# Side-chain swaps in a minibinder against a mycobacterial PknH-like protein

The target was a PknH-like extracellular domain-containing protein from Mycobacterium.

Target sequence: MVAASACSHGDSAAKSSPAPGSRADALIVSLEDVRRIANYEELTAHSHADRRKPPPGDLNAPAPCRAAGISDVTFGAGWTEFRSAGYHGITDDLKPGGPAMIQTVSQAVAIYPDESTARGVLHQLESSLQACADLHDPSYDFTLDRPDPATVRISADAWSHMYREKSSVLISIGVLGLQPADQIAKTILQTASDRLG

Starting binder sequence: SEDEKHRKEMKKLFKKIQKLIKKFNKKLEKYNKTKDEKVKKEAIKIANETHKLAKEYVKNVSILYDWIEAVLNKLEIQKFMEKAVKLME

The predicted pose of the binder on its target:
């Protein structure tokens, strides 16, 4: 029998050991670049965020809210390659003149078989996020809008999380606690998007 | 699952933090209105207790990847910390 790998053209690397420079890996913006974009050198790698498949959604969340963030509900099951990364910092100062900040940058990319599939995932994601926002649940009380036709944004105060479809890829960028969060998220998103041409 | 157990424990901790943040905000509002130094002392005491629990929350929630409820909880904690730092100046 021809091996099942004949049906997988190297994009099934989610189970095989991915080589350096896989498509999903190449779309993750480095810690060094994010430090520069955010103008915050204290960011460090967040090992729990370094994944090759999305974590399970929170089953205790209201159903439409399970899609928010980065989870298996967010990206669905149809992707052929997934990669996530995260960077964080904590400044704990209740002393005079010190900042009291929690900083997080999350990134995830999912590659789908074609652009129509990726667009469909983004459409479904937007529908779910809108339903979640409409609940006005205190634990998920965010604003949703579309900065452009390919991008969905959810946001609150010092937090901005953007999802963009381009070239069969869904890119997720979340920024918490770095100012200005929206511009930082946009710049990271654009940096990753530009790698797709 | 272990993640669900951990989320449950973090929800309990945050509920306690929220109660303290509410108490702190009420004391802060009263201090801003009256400038009563006894009220300021009470607010600082609550802020210190709240900060201790908030540090525990942030440290322990970090093992959960991208739990969106925790993101919004961290925003609430950050708003508290900014107010607490300002009061303690």
């Amino acid at each position: 029998m021809v091996a099942a790998s004949a049906c997988s053209h190297g994009d099934s690397a989610a189970k095989s050991s991915p080589a350096p420079g896989s498509r999903a890996d190449a779309l993750i913006v480095s810690l060094e670049d994010v430090r520069r974009i955010a103008n915050y050198e204290e960011l460090t790698a967040h090992s729990h965020a370094d994944r090759r498949k999305p974590p399970p959604g929170d089953l205790n969340a209201p159903a439409p809210c399970r899609a928010a963030g980065i989870s298996d509900v967010t990206f669905g099951a149809g992707w052929t390659e997934f990669r996530s990364a995260g960077y964080h910092g904590i400044t704990d100062d209740l002393k005079p003149g010190g900042p009291a900040m929690i900083q997080t940058v999350s990134q995830a990319v999912a590659i789908y078989p074609d652009e129509s599939t990726a667009r469909g995932v983004l459409h479904q994601l937007e529908s779910s996020l809108q339903a979640c926002a409409d609940l006005h649940d205190p634990s998920y009380d965010f604003t949703l809008d579309r900065p452009d036709p390919a991008t969905v944004r959810i946001s609150a105060d010092a937090w901005s999380h953007m999802y963009r479809e381009k070239s069969s890829v869904l890119i997720s960028i979340g920024v918490l606690g770095l100012q200005p969060a929206d511009q930082i998220a946009k710049t990271i998103l654009q940096t990753a998007s530009d790698r797709l041409g | 699952s272990e993640d669900e157990k951990h989320r449950k424990e973090m929800k309990k901790l945050f509920k306690k933090i929220q109660k303290l943040i509410k108490k702190f905000n009420k004391k802060l509002e009263k201090y801003n209105k009256t400038k009563d130094e006894k009220v300021k002392k009470e607010a600082i005491k609550i802020a210190n207790e709240t900060h201790k629990l908030a540090k525990e929350y942030v440290k322990n929630v970090s093992i959960l990847y991208d739990w969106i409820e925790a993101v919004l909880n961290k925003l609430e904690i950050q708003k508290f910390m900014e107010k607490a730092v300002k009061l303690m100046e």

All structures and binding outcomes were computed, and none was tested by experiment.

## Trial 1: S62K/Y65H/E69N

With S62K/Y65H/E69N in place, the binder was predicted to bind more loosely than the starting design, which remained the reference. In the binder's loop, Y65 had lain against target A49, P55 and I70 and hydrogen-bonded to S84, whereas the smaller histidine met only target S106. N69 removed a negative charge near target D58 but lost contact with S139, and position 62 still only grazed target H46. Losing the tyrosine was a plausible cause, although no swap was isolated.

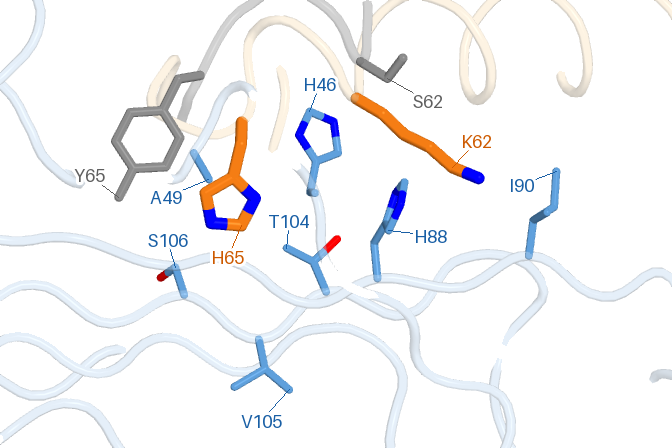
Y65H and S62K near target H46, A49 and S106, with old side chains gray, new ones orange and target residues blue. The close-ups each come from a single predicted structure, whose polar contacts are dashed; the text goes by what most predictions agree on, which may be fewer bonds.

## Trial 2: K59E/L64Y/K74A

In the K59E/L64Y/K74A variant, predicted recognition of the target was greatly improved. Two previously unengaged positions found partners: E59 in helix 2 met target I90, and Y64 in the loop met target H48. In helix 3, A74 largely withdrew from target I102 and L176. The binder shifted, bringing its V58, S62 and L75 against target M101, I102 and A156, respectively. Removing the long lysine may have allowed closer seating, but the credit could not be divided. All three swaps were carried forward in the new reference.

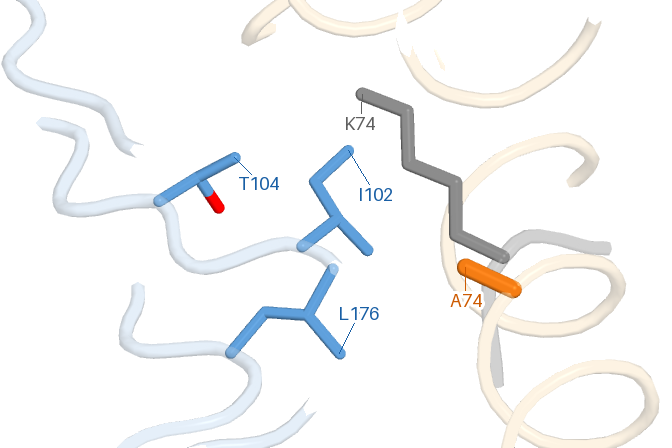
K74A beside target I102, T104 and L176.

## Trial 3: D3N/S62T/E69K

As a variant of the reference, D3N/S62T/E69K was predicted to be a much weaker binder and was dropped. Binder S62 had hydrogen-bonded to target H88 and touched I102; threonine did neither, perhaps because its extra methyl group fitted poorly. Binder Y65 also lost its hydrogen bond to target S84. N3 only brushed the target, and any benefit from the charge reversal at 69, near target D58, did not rescue the combination.

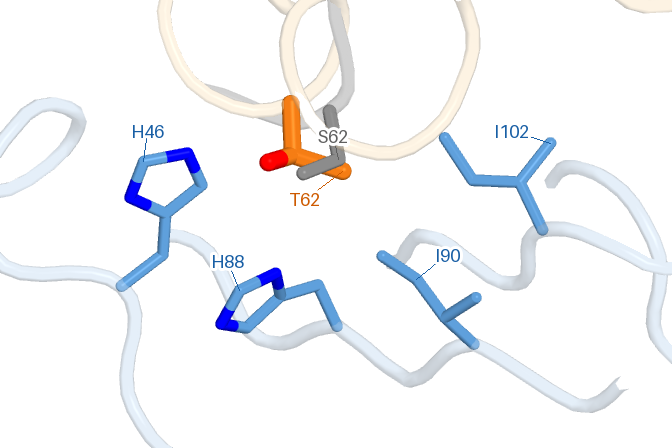
S62T among target H46, H88, I90 and I102.

## Trial 4: K55R/S62H/V71Y

Once K55R/S62H/V71Y was introduced, modelled binding was looser, and the reference stood. R55 preserved the salt bridge to target D92. H62 traded the hydrogen bond to target H88 for a backbone-mediated one with H46, while Y71 left target W159 for I102 and T104. The bond between binder Y65 and target S84 disappeared again, suggesting that the bulkier residues had displaced the loop.

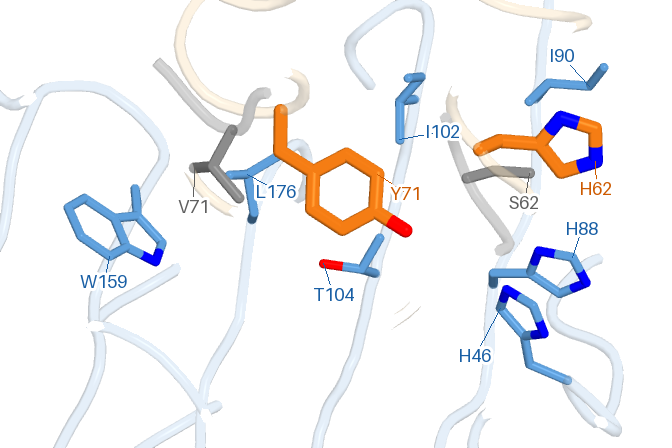
S62H and V71Y with target H46, H88, I102 and W159.

## Trial 5: K55S/E59L/Q78V

In the K55S/E59L/Q78V variant, computed recognition was poorer than in the reference, which was retained. S55 gave up the salt bridge to target D92, and V78 stayed against target A100 without glutamine's hydrogen bond to the M101 backbone. L59 touched target I90 as glutamate had. Either lost polar link could have contributed.

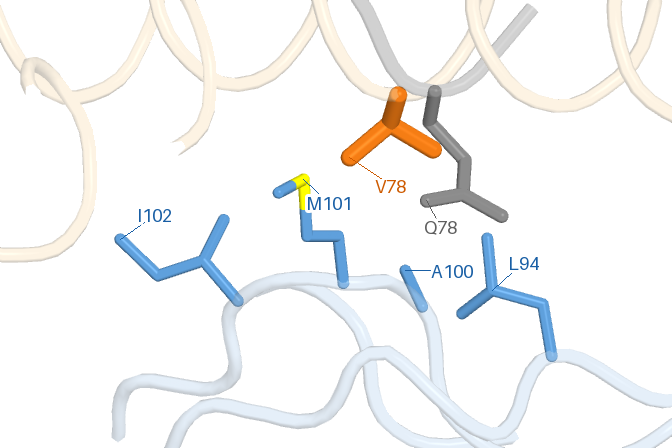
Q78V near target L94, A100, M101 and I102.

## Trial 6: Q78V

On its own, Q78V made a much weaker predicted binder and was not kept. Valine again touched target A100 but offered no polar side chain to the M101 backbone, and binder L75 lost contact with target A156. This pointed to the glutamine's hydrogen bond as important. The contacts did not explain why the swap cost more alone than in the preceding combination.

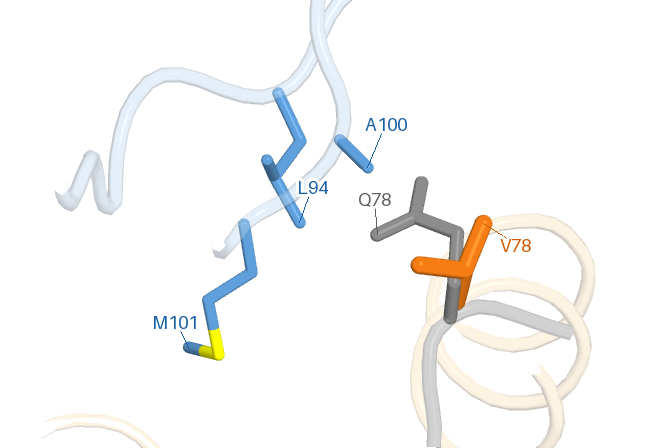
Q78V beside target L94, A100 and M101.

## Trial 7: K55N

With K55N, the binder was expected to hold the target more loosely, so the reference was unchanged. The helix 2 lysine had rested on target D92 and M101 and paired with the D92 carboxylate. Shorter, neutral asparagine only skimmed that surface, and binder H51 also lost its hydrogen bond to target D92. New contacts with target D58 and L94 apparently did not compensate.

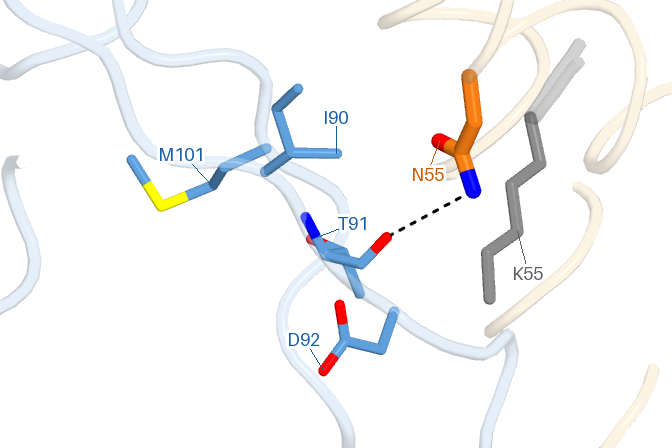
K55N near target I90, T91, D92 and M101.

## Trial 8: D3H/I63Y/A74N

In the D3H/I63Y/A74N variant, predicted recognition was far poorer, and the swaps were discarded. Loop residue I63 had nestled against target H46 and H48, whereas tyrosine lay on T104. H3 reached target P56, and N74 restored contact with target I102 and L176. The binder shifted, and its S62 lost both target H88 and I102. Added bulk at 63 or 74 may have forced this rearrangement.

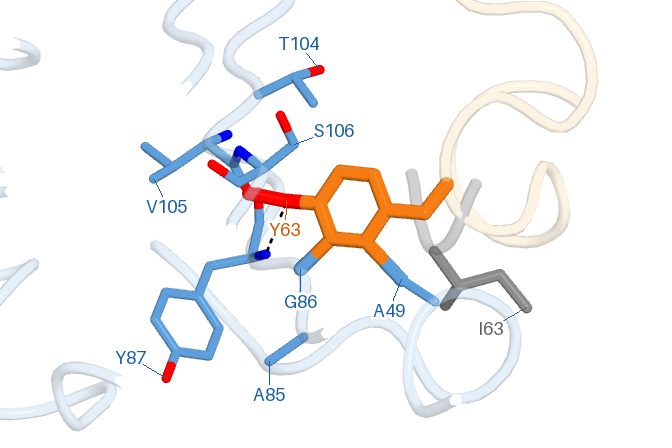
I63Y near target A49, T104 and S106, with the old binder superimposed on the new pose.

## Trial 9: Q78Y

As a variant of the reference, Q78Y was computed to be a much weaker binder and was set aside. Tyrosine kept contact with target A100, reached A158 and hydrogen-bonded to Q179, but lacked the bond to the M101 backbone. As with valine, binder L75 lost target A156. A hydrogen bond to another partner thus seemed no substitute for the one glutamine made.

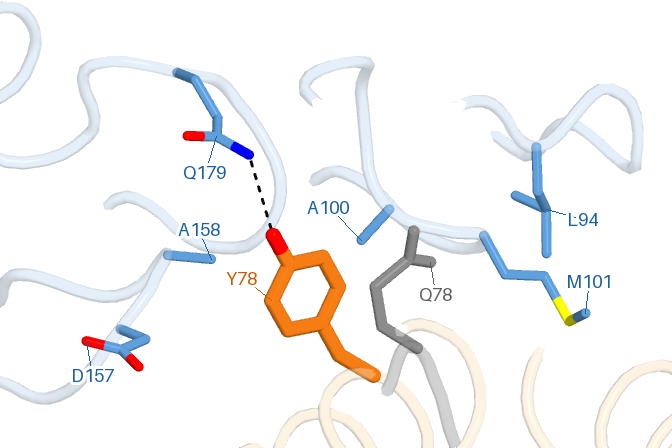
Q78Y among target A100, M101, A158 and Q179.

## Trial 10: L75W

Once L75W was introduced, predicted binding was far looser, and leucine was retained. From helix 3, L75 had fitted among target A156, A158, W159 and L176. Tryptophan hydrogen-bonded to target D157 but kept only A158 of those partners. The large ring probably could not enter the hydrophobic niche that leucine had filled.

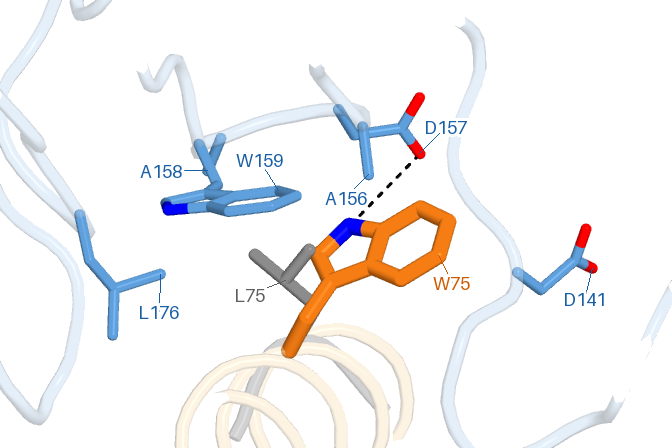
L75W with target A156, D157, A158, W159 and L176.

## Trial 11: V85L

In the V85L variant, modelled recognition was improved over the reference. V85, near the end of helix 3, had made no lasting contact, whereas the longer leucine reached target L94. The added hydrophobic packing apparently outweighed a lost contact between binder E69 and target Y140. This variant became the reference.

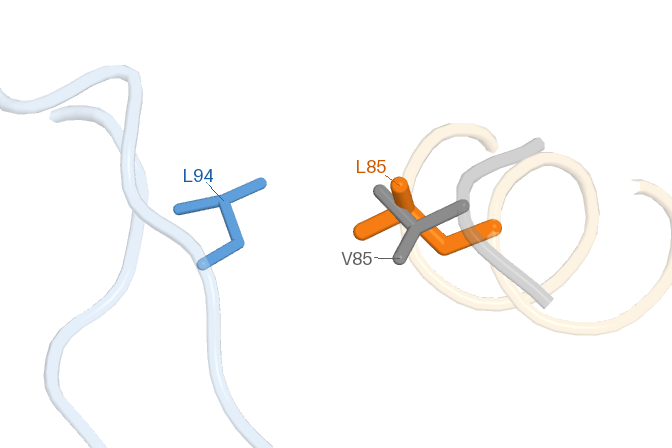
V85L beside target L94.

## Trial 12: I63M/D66L/M81L

Relative to the new reference, I63M/D66L/M81L was a weaker predicted binder and was not adopted. M63 and L81 kept their predecessors' partners, while L66 added contact with target A49 and a backbone-to-backbone hydrogen bond with I70. However, binder Y65 lost target A49 and R51. The leucine at 66 may have competed with its neighbour for that surface, though it was not tested alone.

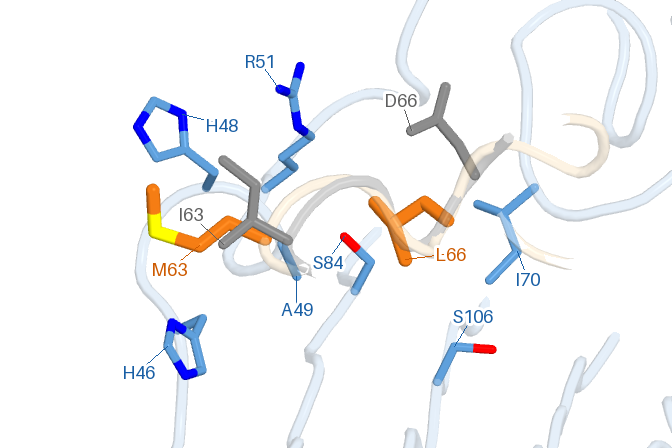
D66L and I63M near target H46, H48, A49 and I70.

## Trial 13: K55L/V58P/Y64R

With K55L/V58P/Y64R in place, computed binding was looser, and the reference stood. L55 could not form the salt bridge to target D92. P58 lost target M101 and may have strained helix 2, where binder E59 came away from target I90. R64 hydrogen-bonded to target H48 but brought positive charge close to target R51. Each swap therefore carried a possible cost.

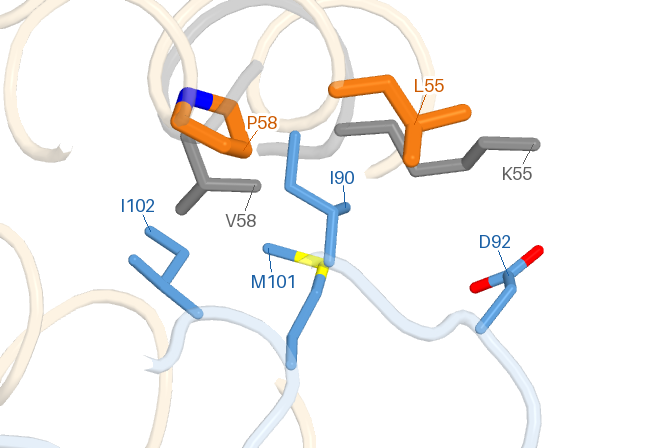
V58P and K55L with target I90, D92, M101 and I102.

## Trial 14: Y64L/Y65T/L75A

In the Y64L/Y65T/L75A variant, predicted recognition was far poorer, and none of the swaps was kept. L64 let go of target H48. T65 lost the tyrosine's broad footprint, including the hydrogen bond to target S84, and A75 largely vacated the niche by target W159. Shrinking these side chains probably stripped packing from two patches at once, although their separate shares were unknown.

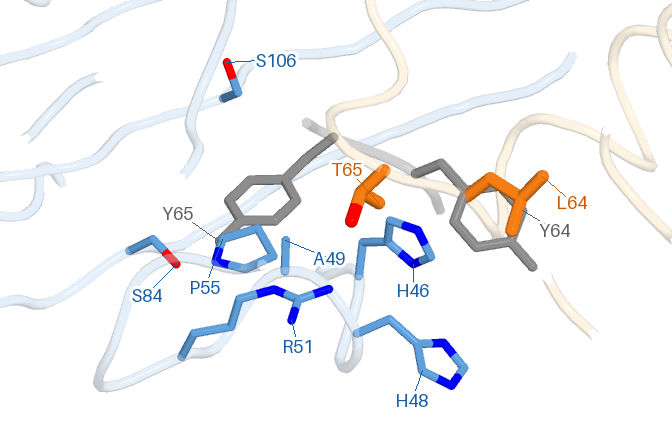
Y65T and Y64L near target H48, A49, R51 and S84.

## Trial 15: L72K

As a variant of the reference, L72K was modelled as a much weaker binder and was rejected. In helix 3, L72 had leaned on the aromatic target residues Y140 and W159. Lysine instead met target S139 and hydrogen-bonded to the D141 backbone, which appeared to be a poor exchange for hydrophobic burial.

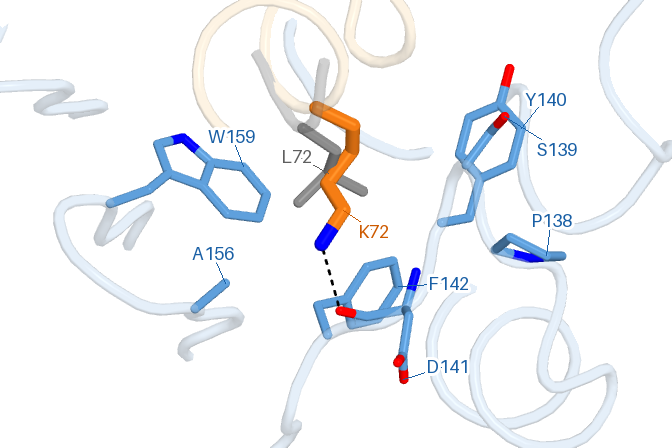
L72K among target S139, Y140, D141 and W159.

## Trial 16: R7V

With R7V, the binder was predicted to bind far more loosely, and arginine was retained. Neither residue at this helix 1 position made a persistent target contact, so direct interactions did not explain the result. Elsewhere, target H88 switched its hydrogen bond from binder S62 to Y65, and binder V58 lost target I90, suggesting an indirect effect.

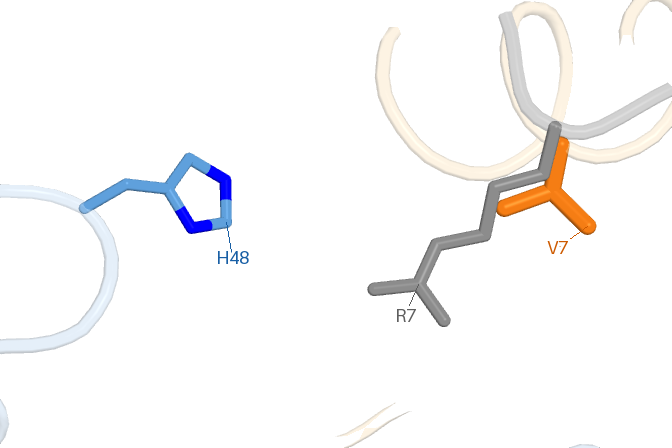
R7V with target H48.

## K59E/L64Y/K74A/V85L and what the target favored

The best design overall carried K59E/L64Y/K74A/V85L. Its interface was modelled with confidence, and it was predicted to bind far better than the starting design.

Final binder sequence: SEDEKHRKEMKKLFKKIQKLIKKFNKKLEKYNKTKDEKVKKEAIKIANETHKLAKEYVENVSIYYDWIEAVLNALEIQKFMEKALKLME

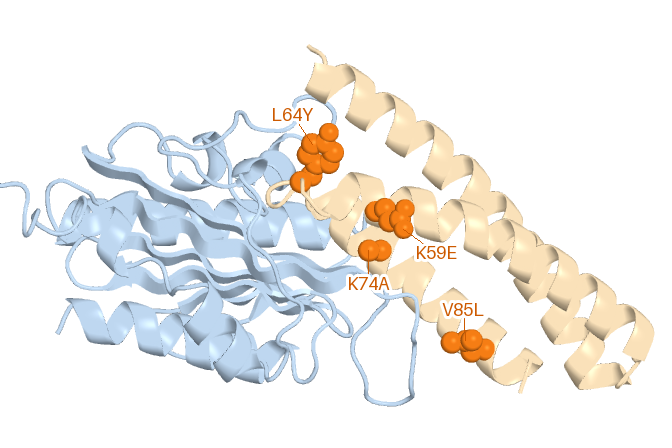
The final complex, with the target pale blue, the binder pale orange and the side chains changed by K59E/L64Y/K74A/V85L as orange spheres.

The predictions favored medium-sized aliphatic side chains along binder helix 3: I68, V71, L72 and L75 around target W159, and a leucine at 85 to reach target L94. In the binder's loop they favored Y65, spread across the target and bonded to its S84, with I63 and Y64 against target H48. The preferred polar links ran from binder Q78 to the target M101 backbone, from a positive residue at 55 to target D92, and from a small serine at 62 to target H88. Support for positions 62 to 65 came only from combined swaps, I68 was never varied, and E59, Y64 and the small A74 helped as a set.

The predictions disfavored charge at binder position 72, a bulky ring at 75, neutral residues at 55, and valine or tyrosine at 78. New hydrogen bonds did not pay when they displaced established contacts, and R7V suggested that even a residue outside the interface could not be assumed free to change.